# Side-chain replacements in a minibinder against a Bradyrhizobium epimerase

The target was a dTDP-4-dehydrorhamnose 3,5-epimerase family protein from Bradyrhizobium. Its site spanned several strands and neighbouring loops, mixing hydrophobic side chains, charged groups and exposed backbone.

Target sequence: MRFEATPVSGVFLISADPIQDDRGFFARIFDPDMFAAKGIHFNPWQISLSHNRSKATLRGMHYSRAPESKLVHCTRGKIYDVALDLRRGSSTFGAWFGLELNPLDGTGLFIPPGVAHGYLTIEPDSDVLYHTNCSFDPAAAAGARWNDQAFGIVWPMTPAVINARDAGYPDFEISSS

The starting binder, with 63 residues and two helices: DLEEFERLLRFFLASIEFILPYFERRRKRSGDPDDEEEEKRAERYSEIGFLRRVANLLRRERR

Computed backbone of the complex, before any changes:
Amino acid sequence: MRFEATPVSGVFLISADPIQDDRGFFARIFDPDMFAAKGIHFNPWQISLSHNRSKATLRGMHYSRAPESKLVHCTRGKIYDVALDLRRGSSTFGAWFGLELNPLDGTGLFIPPGVAHGYLTIEPDSDVLYHTNCSFDPAAAAGARWNDQAFGIVWPMTPAVINARDAGYPDFEISSS
Amino acid sequence: DLEEFERLLRFFLASIEFILPYFERRRKRSGDPDDEEEEKRAERYSEIGFLRRVANLLRRERR
């Protein structure tokens, strides 16, 4: 298992080392000792699955006002997975990083608290697996719009499916003082 | 603002410095030609994202 620091501070690309044979592969996609050895303190509490029927389905950009961390994998299909740093005190505030994820090798993305996460499905029938360190709290849920011009996120295609909440986040106010 | 532009440039360069070695390792492991096309997309997205952020910076300064 390899941990690669991304351009967004505290966001890591987690590469599994899959064991391949003629049936497919086996990959350990989380190991608490290996995470702790890299200085990543992550204690999964809930595991959730989202299924996306259509290609060009967008979910995000989501974060929590609670100290929520996420480990994100694509377990079916293919997605474009994006982290956006909304931590105002961060050295990488306003930066985003995106990468295609697929189920072929168990690669995932670690999202620290205060970093917004979203994705766009590249293929129909795409599944996303989440490990989170806490229960979902709808009162703490927050977001930024996928196309907010303050951040300049580039998506591989225009969303065809997006819910009203994700489409309707207000323009993010960037302090200029 | 020169300081903000320099920060945006640093983020762009850090993105390229992540992308190139990551896809090099993937190609060594798999040899899949789709990895080359994916690398080109990732580089282009970083370039476009940088240009969008610069354009937004200039728009804000025009105000």

All complex structures were predicted, and every outcome came from scoring those models rather than from measurement. Each design was made from the best one so far, called the parent, and compared with it.

## 1. Arg25Met

Binder Arg25, on helix 1, formed a salt bridge with target Glu4 while lying near the similarly charged target Arg2. With methionine, predicted affinity fell sharply, and no reliable binding pose emerged. The salt bridge probably mattered more than any repulsion.

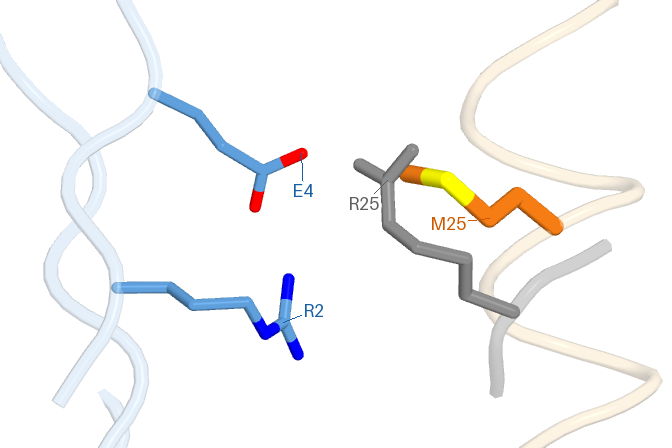
Arg25Met overlaid on the parent's pose, with the old side chain gray, the new one orange, and target Arg2 and Glu4 blue. The close-ups each come from a single predicted structure, whose polar contacts are dashed; the text counts only contacts that most of the models share.

## 2. Phe18Trp

Phe18, on binder helix 1, rested against target Glu4, Ala5, Thr6, Pro7, Leu13 and Phe97. The design scored far below the parent and could not be placed with confidence. The larger indole may have been hard to accommodate in this particular binder sequence.

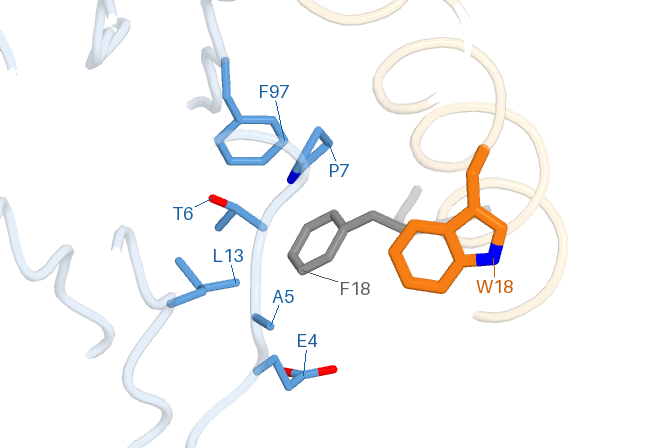
Phe18Trp overlaid on the parent's pose, near target Pro7, Leu13 and Phe97.

## 3. Phe23Tyr + Arg25His + Glu38Asp

In the parent, Phe23 touched target Leu99, Arg25 paired with target Glu4, and Glu38 on helix 2 lay against target Glu100. Predicted affinity fell steeply, leaving the pose uncertain. Losing Arg25 was a plausible cause, given design 1, although the three effects were not separated.

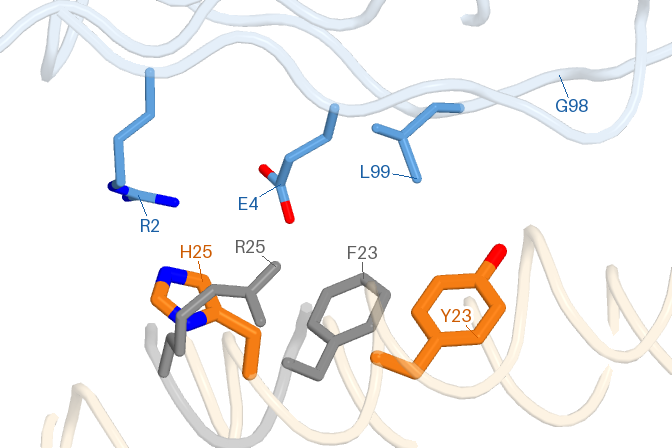
Arg25His and Phe23Tyr overlaid on the parent's pose, with target Arg2, Glu4, Gly98 and Leu99.

## 4. Arg59Leu

Arg59, near the end of binder helix 2, only grazed target Gln149. The leucine version scored far below the parent and gave no dependable pose. So marginal a contact did not explain the size of the loss.

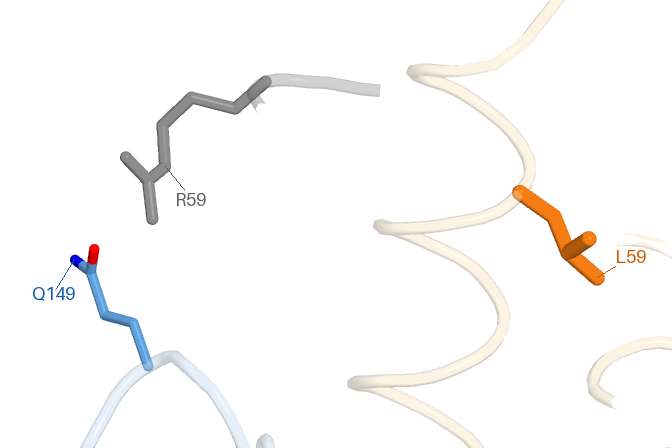
Arg59Leu overlaid on the parent's pose, beside target Gln149.

## 5. Arg25Asn + Glu38Lys + Ile48Val

Binder Arg25 and Glu38 faced target Glu4 and Glu100, respectively, while Ile48 on helix 2 leaned on target Val154. A large fall in predicted affinity followed, with no trustworthy placement. Lysine could in principle complement target Glu100, but any benefit may have been outweighed by losing the arginine's salt bridge or shortening the isoleucine.

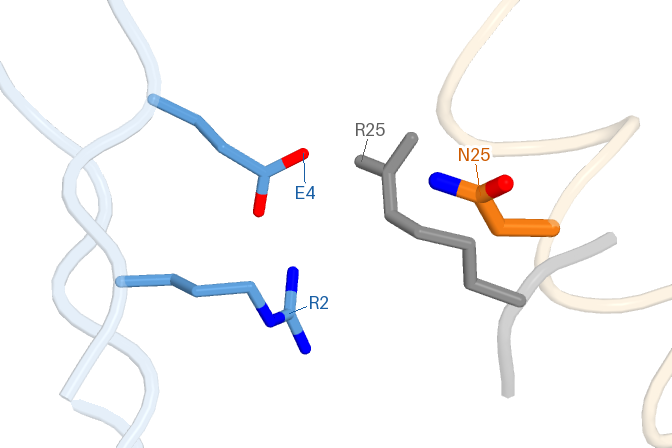
Arg25Asn overlaid on the parent's pose, with target Arg2 and Glu4.

## 6. Arg7Lys + Arg52Ser

Both binder arginines donated hydrogen bonds to target backbone, Arg7 on helix 1 to Phe93 and Arg52 on helix 2 to Ile153. Arg52 also touched target Gly152 and Val154. The pair scored far below the parent, and the pose was unresolved. The shorter side chains may have missed those backbone groups, though neither was tested alone.

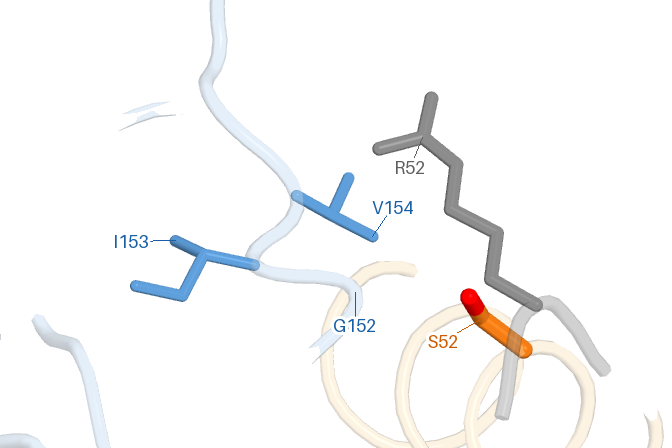
Arg52Ser beside target Gly152, Ile153 and Val154.

## 7. Tyr45Leu

Tyr45, on binder helix 2, nestled against target Tyr80, Val154 and Pro156. Predicted affinity fell a long way, and the complex became uncertain. Leucine probably could not cover this patch as a broad aromatic ring did. The starting binder was therefore still the parent.

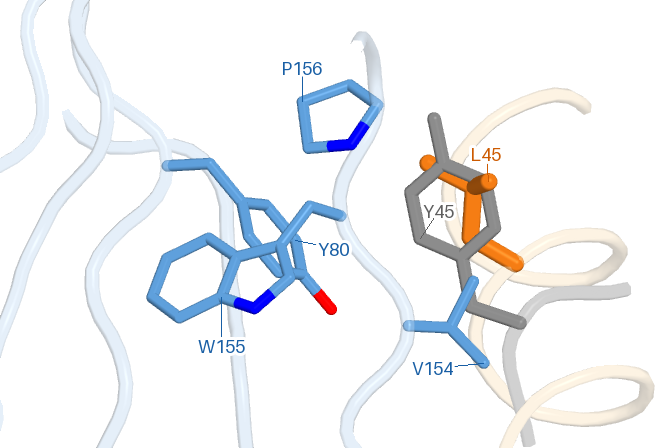
Tyr45Leu overlaid on the parent's pose, with target Tyr80, Val154, Trp155 and Pro156.

## 8. Phe23Tyr

Phe23, the helix 1 residue touching target Leu99, was now replaced alone. This design scored above the parent and took its place.

Tyr23 formed a hydrogen bond to the backbone of target Glu100, suggesting that the added hydroxyl was useful. Binder Ser15 and Ile19 also gained contact with target Phe97, although binder Arg53 let go of target Gly94 and Phe151. In hindsight, the loss in design 3 probably involved its other replacements.

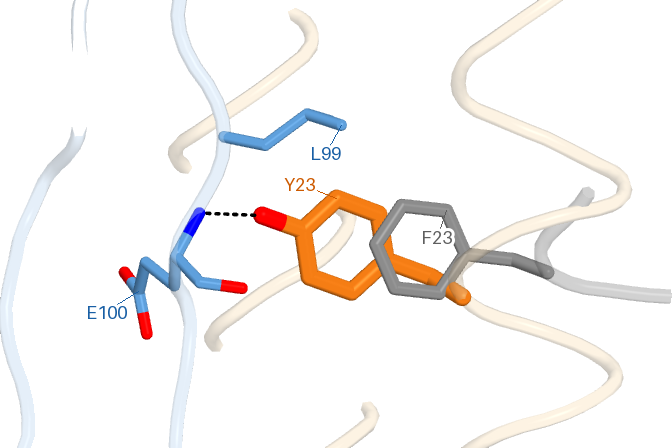
Phe23Tyr beside target Leu99 and Glu100.

## 9. Phe12Tyr

Phe12, on binder helix 1, had no consistent contact with the target. Predicted affinity rose with tyrosine, and the replacement was carried forward. Tyr12 had no regular partner on the target either, so direct contacts left the gain unexplained.

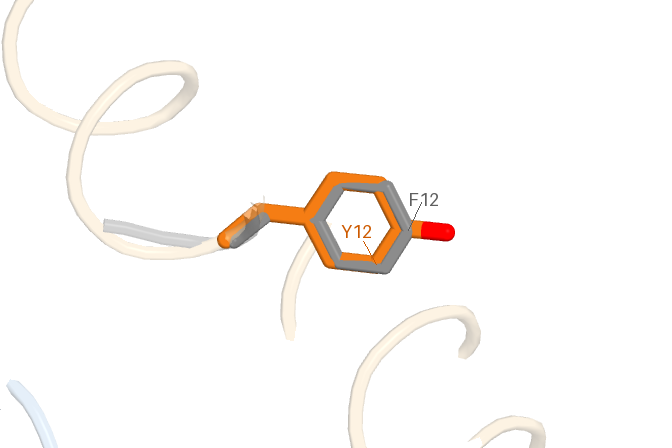
Phe12Tyr, with no target residue close enough to be drawn.

## 10. Arg52Leu

In this parent, Arg52 touched target Gly152 and hydrogen-bonded to the backbone of target Ile153. The design scored far below the parent.

Leucine kept the glycine contact, but its side chain could not donate a hydrogen bond. Binder Asn56 also lost its bonds to the backbone of target Gln149 and Ala150, suggesting a looser hold on the whole loop.

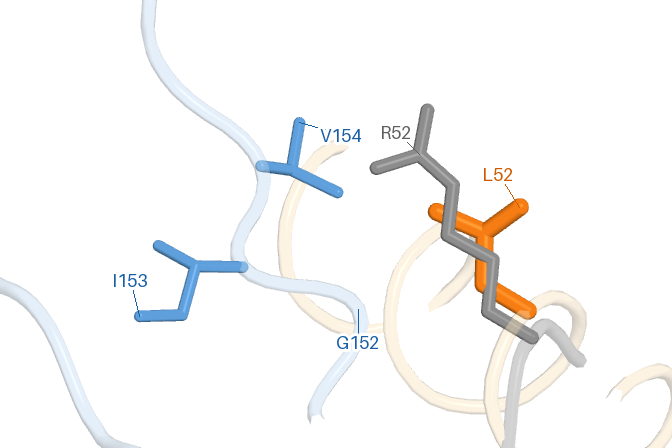
Arg52Leu beside target Gly152, Ile153 and Val154.

## 11. Phe18Trp + Glu38Gln

Binder Phe18 now reached target Leu99 as well as its original partners. Binder Glu38 formed a salt bridge with target Lys78 while still lying against target Glu100. Predicted affinity fell heavily, and no convincing pose remained. The indole may again have fitted poorly in this setting, and neutral glutamine could not preserve the salt bridge.

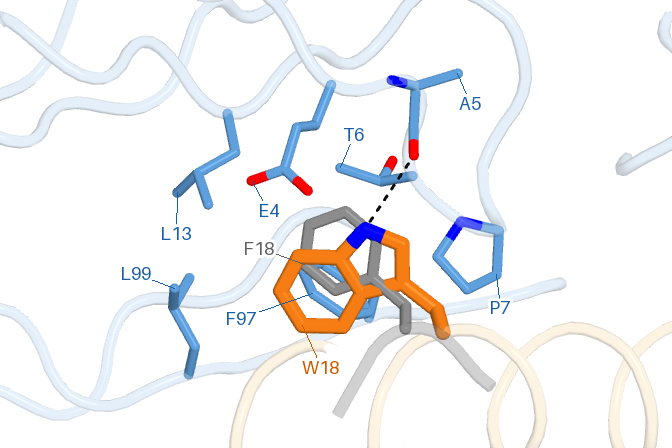
Phe18Trp among target Pro7, Leu13, Phe97 and Leu99.

## 12. Phe11Leu + Ala14Met

On binder helix 1, Phe11 covered target Pro7, Val8, Thr92, Ala95 and Trp96, and Ala14 touched target Pro7. The result scored far below the parent.

Leu11 retained only target Ala95, while Met14 merely brushed target Pro7 and Thr92. Binder Phe18 also lost target Glu4 and Leu13. Poorer packing along helix 1 probably outweighed the new backbone hydrogen bonds made by binder Arg53.

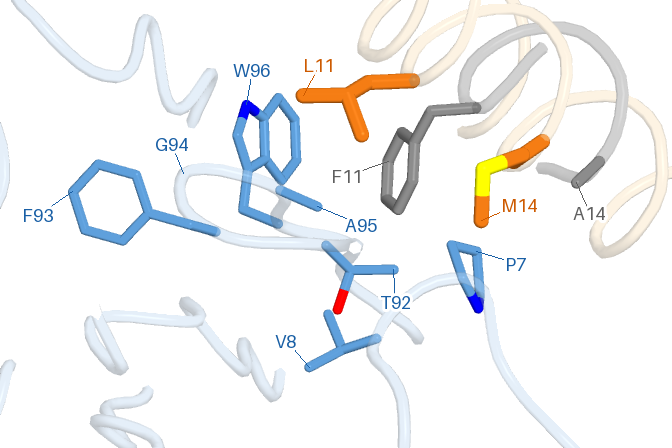
Phe11Leu and Ala14Met near target Pro7, Val8, Thr92, Ala95 and Trp96.

## 13. Phe18Trp + Ile48Glu + Gly49Ser

Binder Phe18 occupied the patch around target Leu13 and Phe97. On helix 2, Ile48 touched target Val154, and Gly49 made only glancing contact with target Trp96, Gly152 and Val154. Predicted affinity rose, and all three replacements entered the parent.

Trp18 kept most of the old packing and hydrogen-bonded to the backbone of target Ala5. Glu48 still touched target Val154. Ser49 lay against target Trp96 and formed hydrogen bonds with it and with the backbone of target Gly152. Binder Arg53 gained bonds to target backbone at Gly94 and Ala150, while binder Phe11 lost some packing.

Given designs 2 and 11, tryptophan's effect apparently depended on its companions. The helix 2 replacements may have seated the binder in a way that suited the indole, but none could be credited alone.

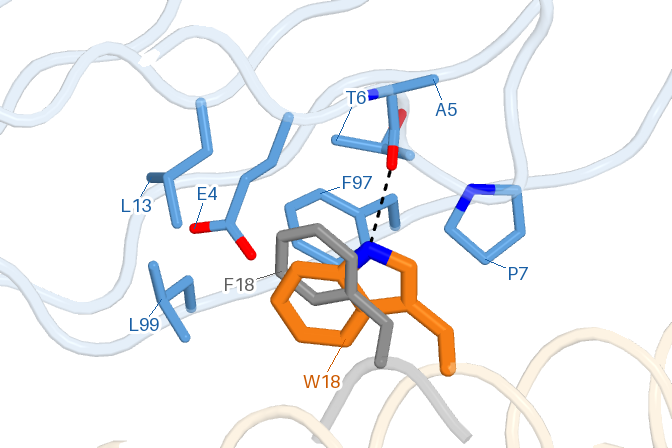
Phe18Trp with target Ala5, Pro7, Leu13, Phe97 and Leu99.

## 14. Phe11Leu + Tyr22Arg + Arg29Phe

Along binder helix 1, Phe11 touched target Thr92, Gly94 and Ala95, Tyr22 touched target Leu13, and Arg29 sat near target Arg2. This combination scored far below the parent.

Leu11 again held only target Ala95. Arg22 contacted target Glu4 and Leu13, Phe29 found no lasting partner, and binder Trp18 lost target Leu13. The resemblance to design 12 suggested a cost to shrinking binder position 11, although that replacement was never isolated.

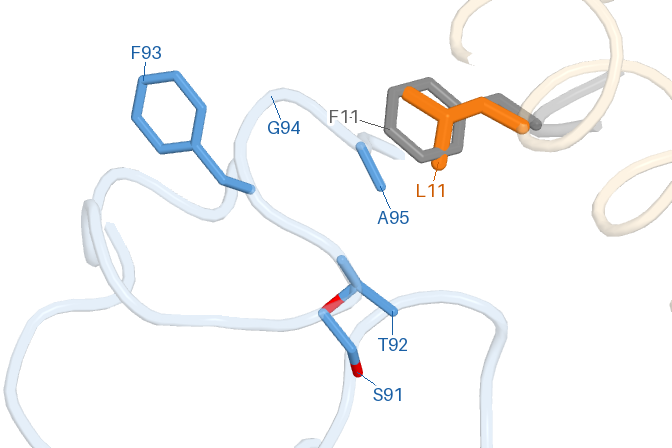
Phe11Leu near target Thr92, Gly94 and Ala95.

## 15. Asn56Tyr + Glu61Ala

Toward the end of binder helix 2, Asn56 touched target Gln149, while Glu61 had no persistent target contact. The design scored above the parent, and both replacements were kept.

Tyr56 lay across target Gln149 and Ala150, whereas Ala61 stayed out of the interface. Wider coverage of the loop by the ring was a plausible reason, but alanine's preference for helices could also have contributed.

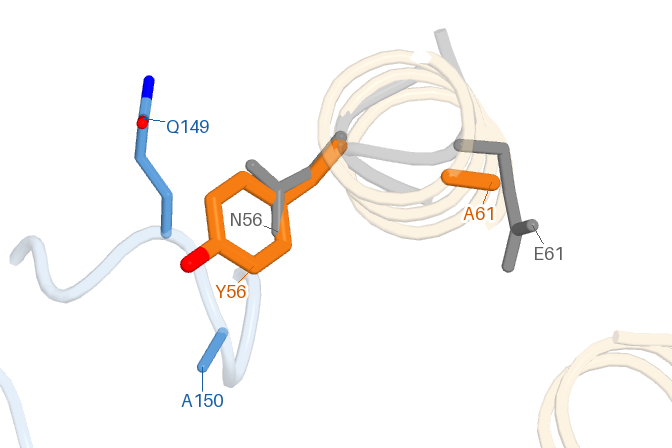
Asn56Tyr and Glu61Ala, with target Gln149 and Ala150.

## 16. Trp18Ile

Binder Trp18 bonded to the backbone of target Ala5 and contacted target Thr6, Pro7, Leu13, Phe97 and Leu99. With isoleucine, predicted affinity fell sharply and the pose became unreliable, so tryptophan stayed. The smaller, branched side chain probably could not span the patch, and it offered no hydrogen bond donor.

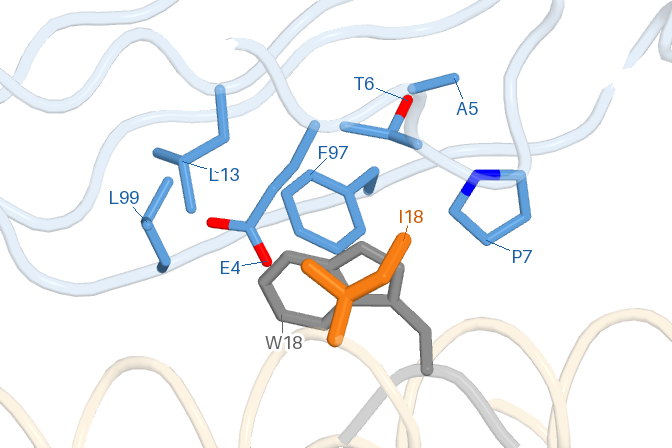
Trp18Ile among target Ala5, Pro7, Leu13, Phe97 and Leu99.

## What the predictions favored

Design 15 was the best overall, scoring far above the start with a confidently modelled interface. It carried Phe12Tyr + Phe18Trp + Phe23Tyr + Ile48Glu + Gly49Ser + Asn56Tyr + Glu61Ala.

Final sequence: DLEEFERLLRFYLASIEWILPYYERRRKRSGDPDDEEEEKRAERYSEESFLRRVAYLLRRARR

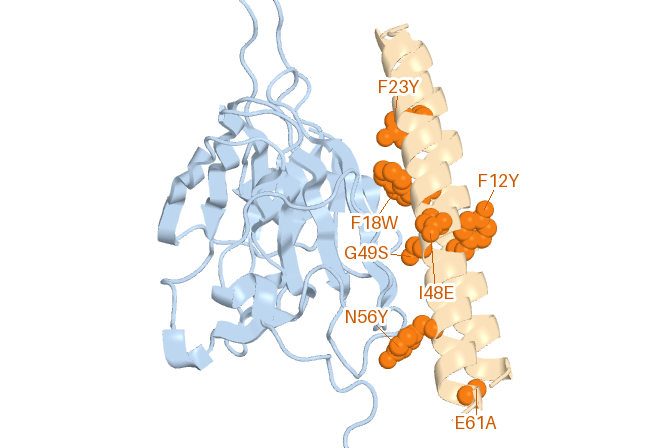
The final complex, with the target pale blue, the binder pale orange, and side chains that differ from the start as orange spheres.

The predictions favored aromatic binder residues on the target's hydrophobic patches: Phe11 over Ala95, Trp18 over Pro7, Leu13 and Phe97, and Tyr45 over Tyr80, Val154 and Pro156. Tryptophan was favored only alongside binder Glu48 and Ser49. Tyrosine was also preferred at binder positions 12 and 23, though neither was among the final model's main contacts.

Polar binder residues carried much of the rest. Arg25 and Arg41 formed salt bridges with target Glu4 and Glu100, respectively, while Arg7, Arg53 and the small Ser49 bonded to target backbone. Binder Arg52 and Tyr56 covered the target loop from Gln149 to Val154.

The models argued against trading interface rings for leucine or isoleucine, and against replacing binder Arg25, Arg52 or even the peripheral Arg59. Removing a charge merely because it sat near a like charge also found no support, since every design that did so scored far below its parent.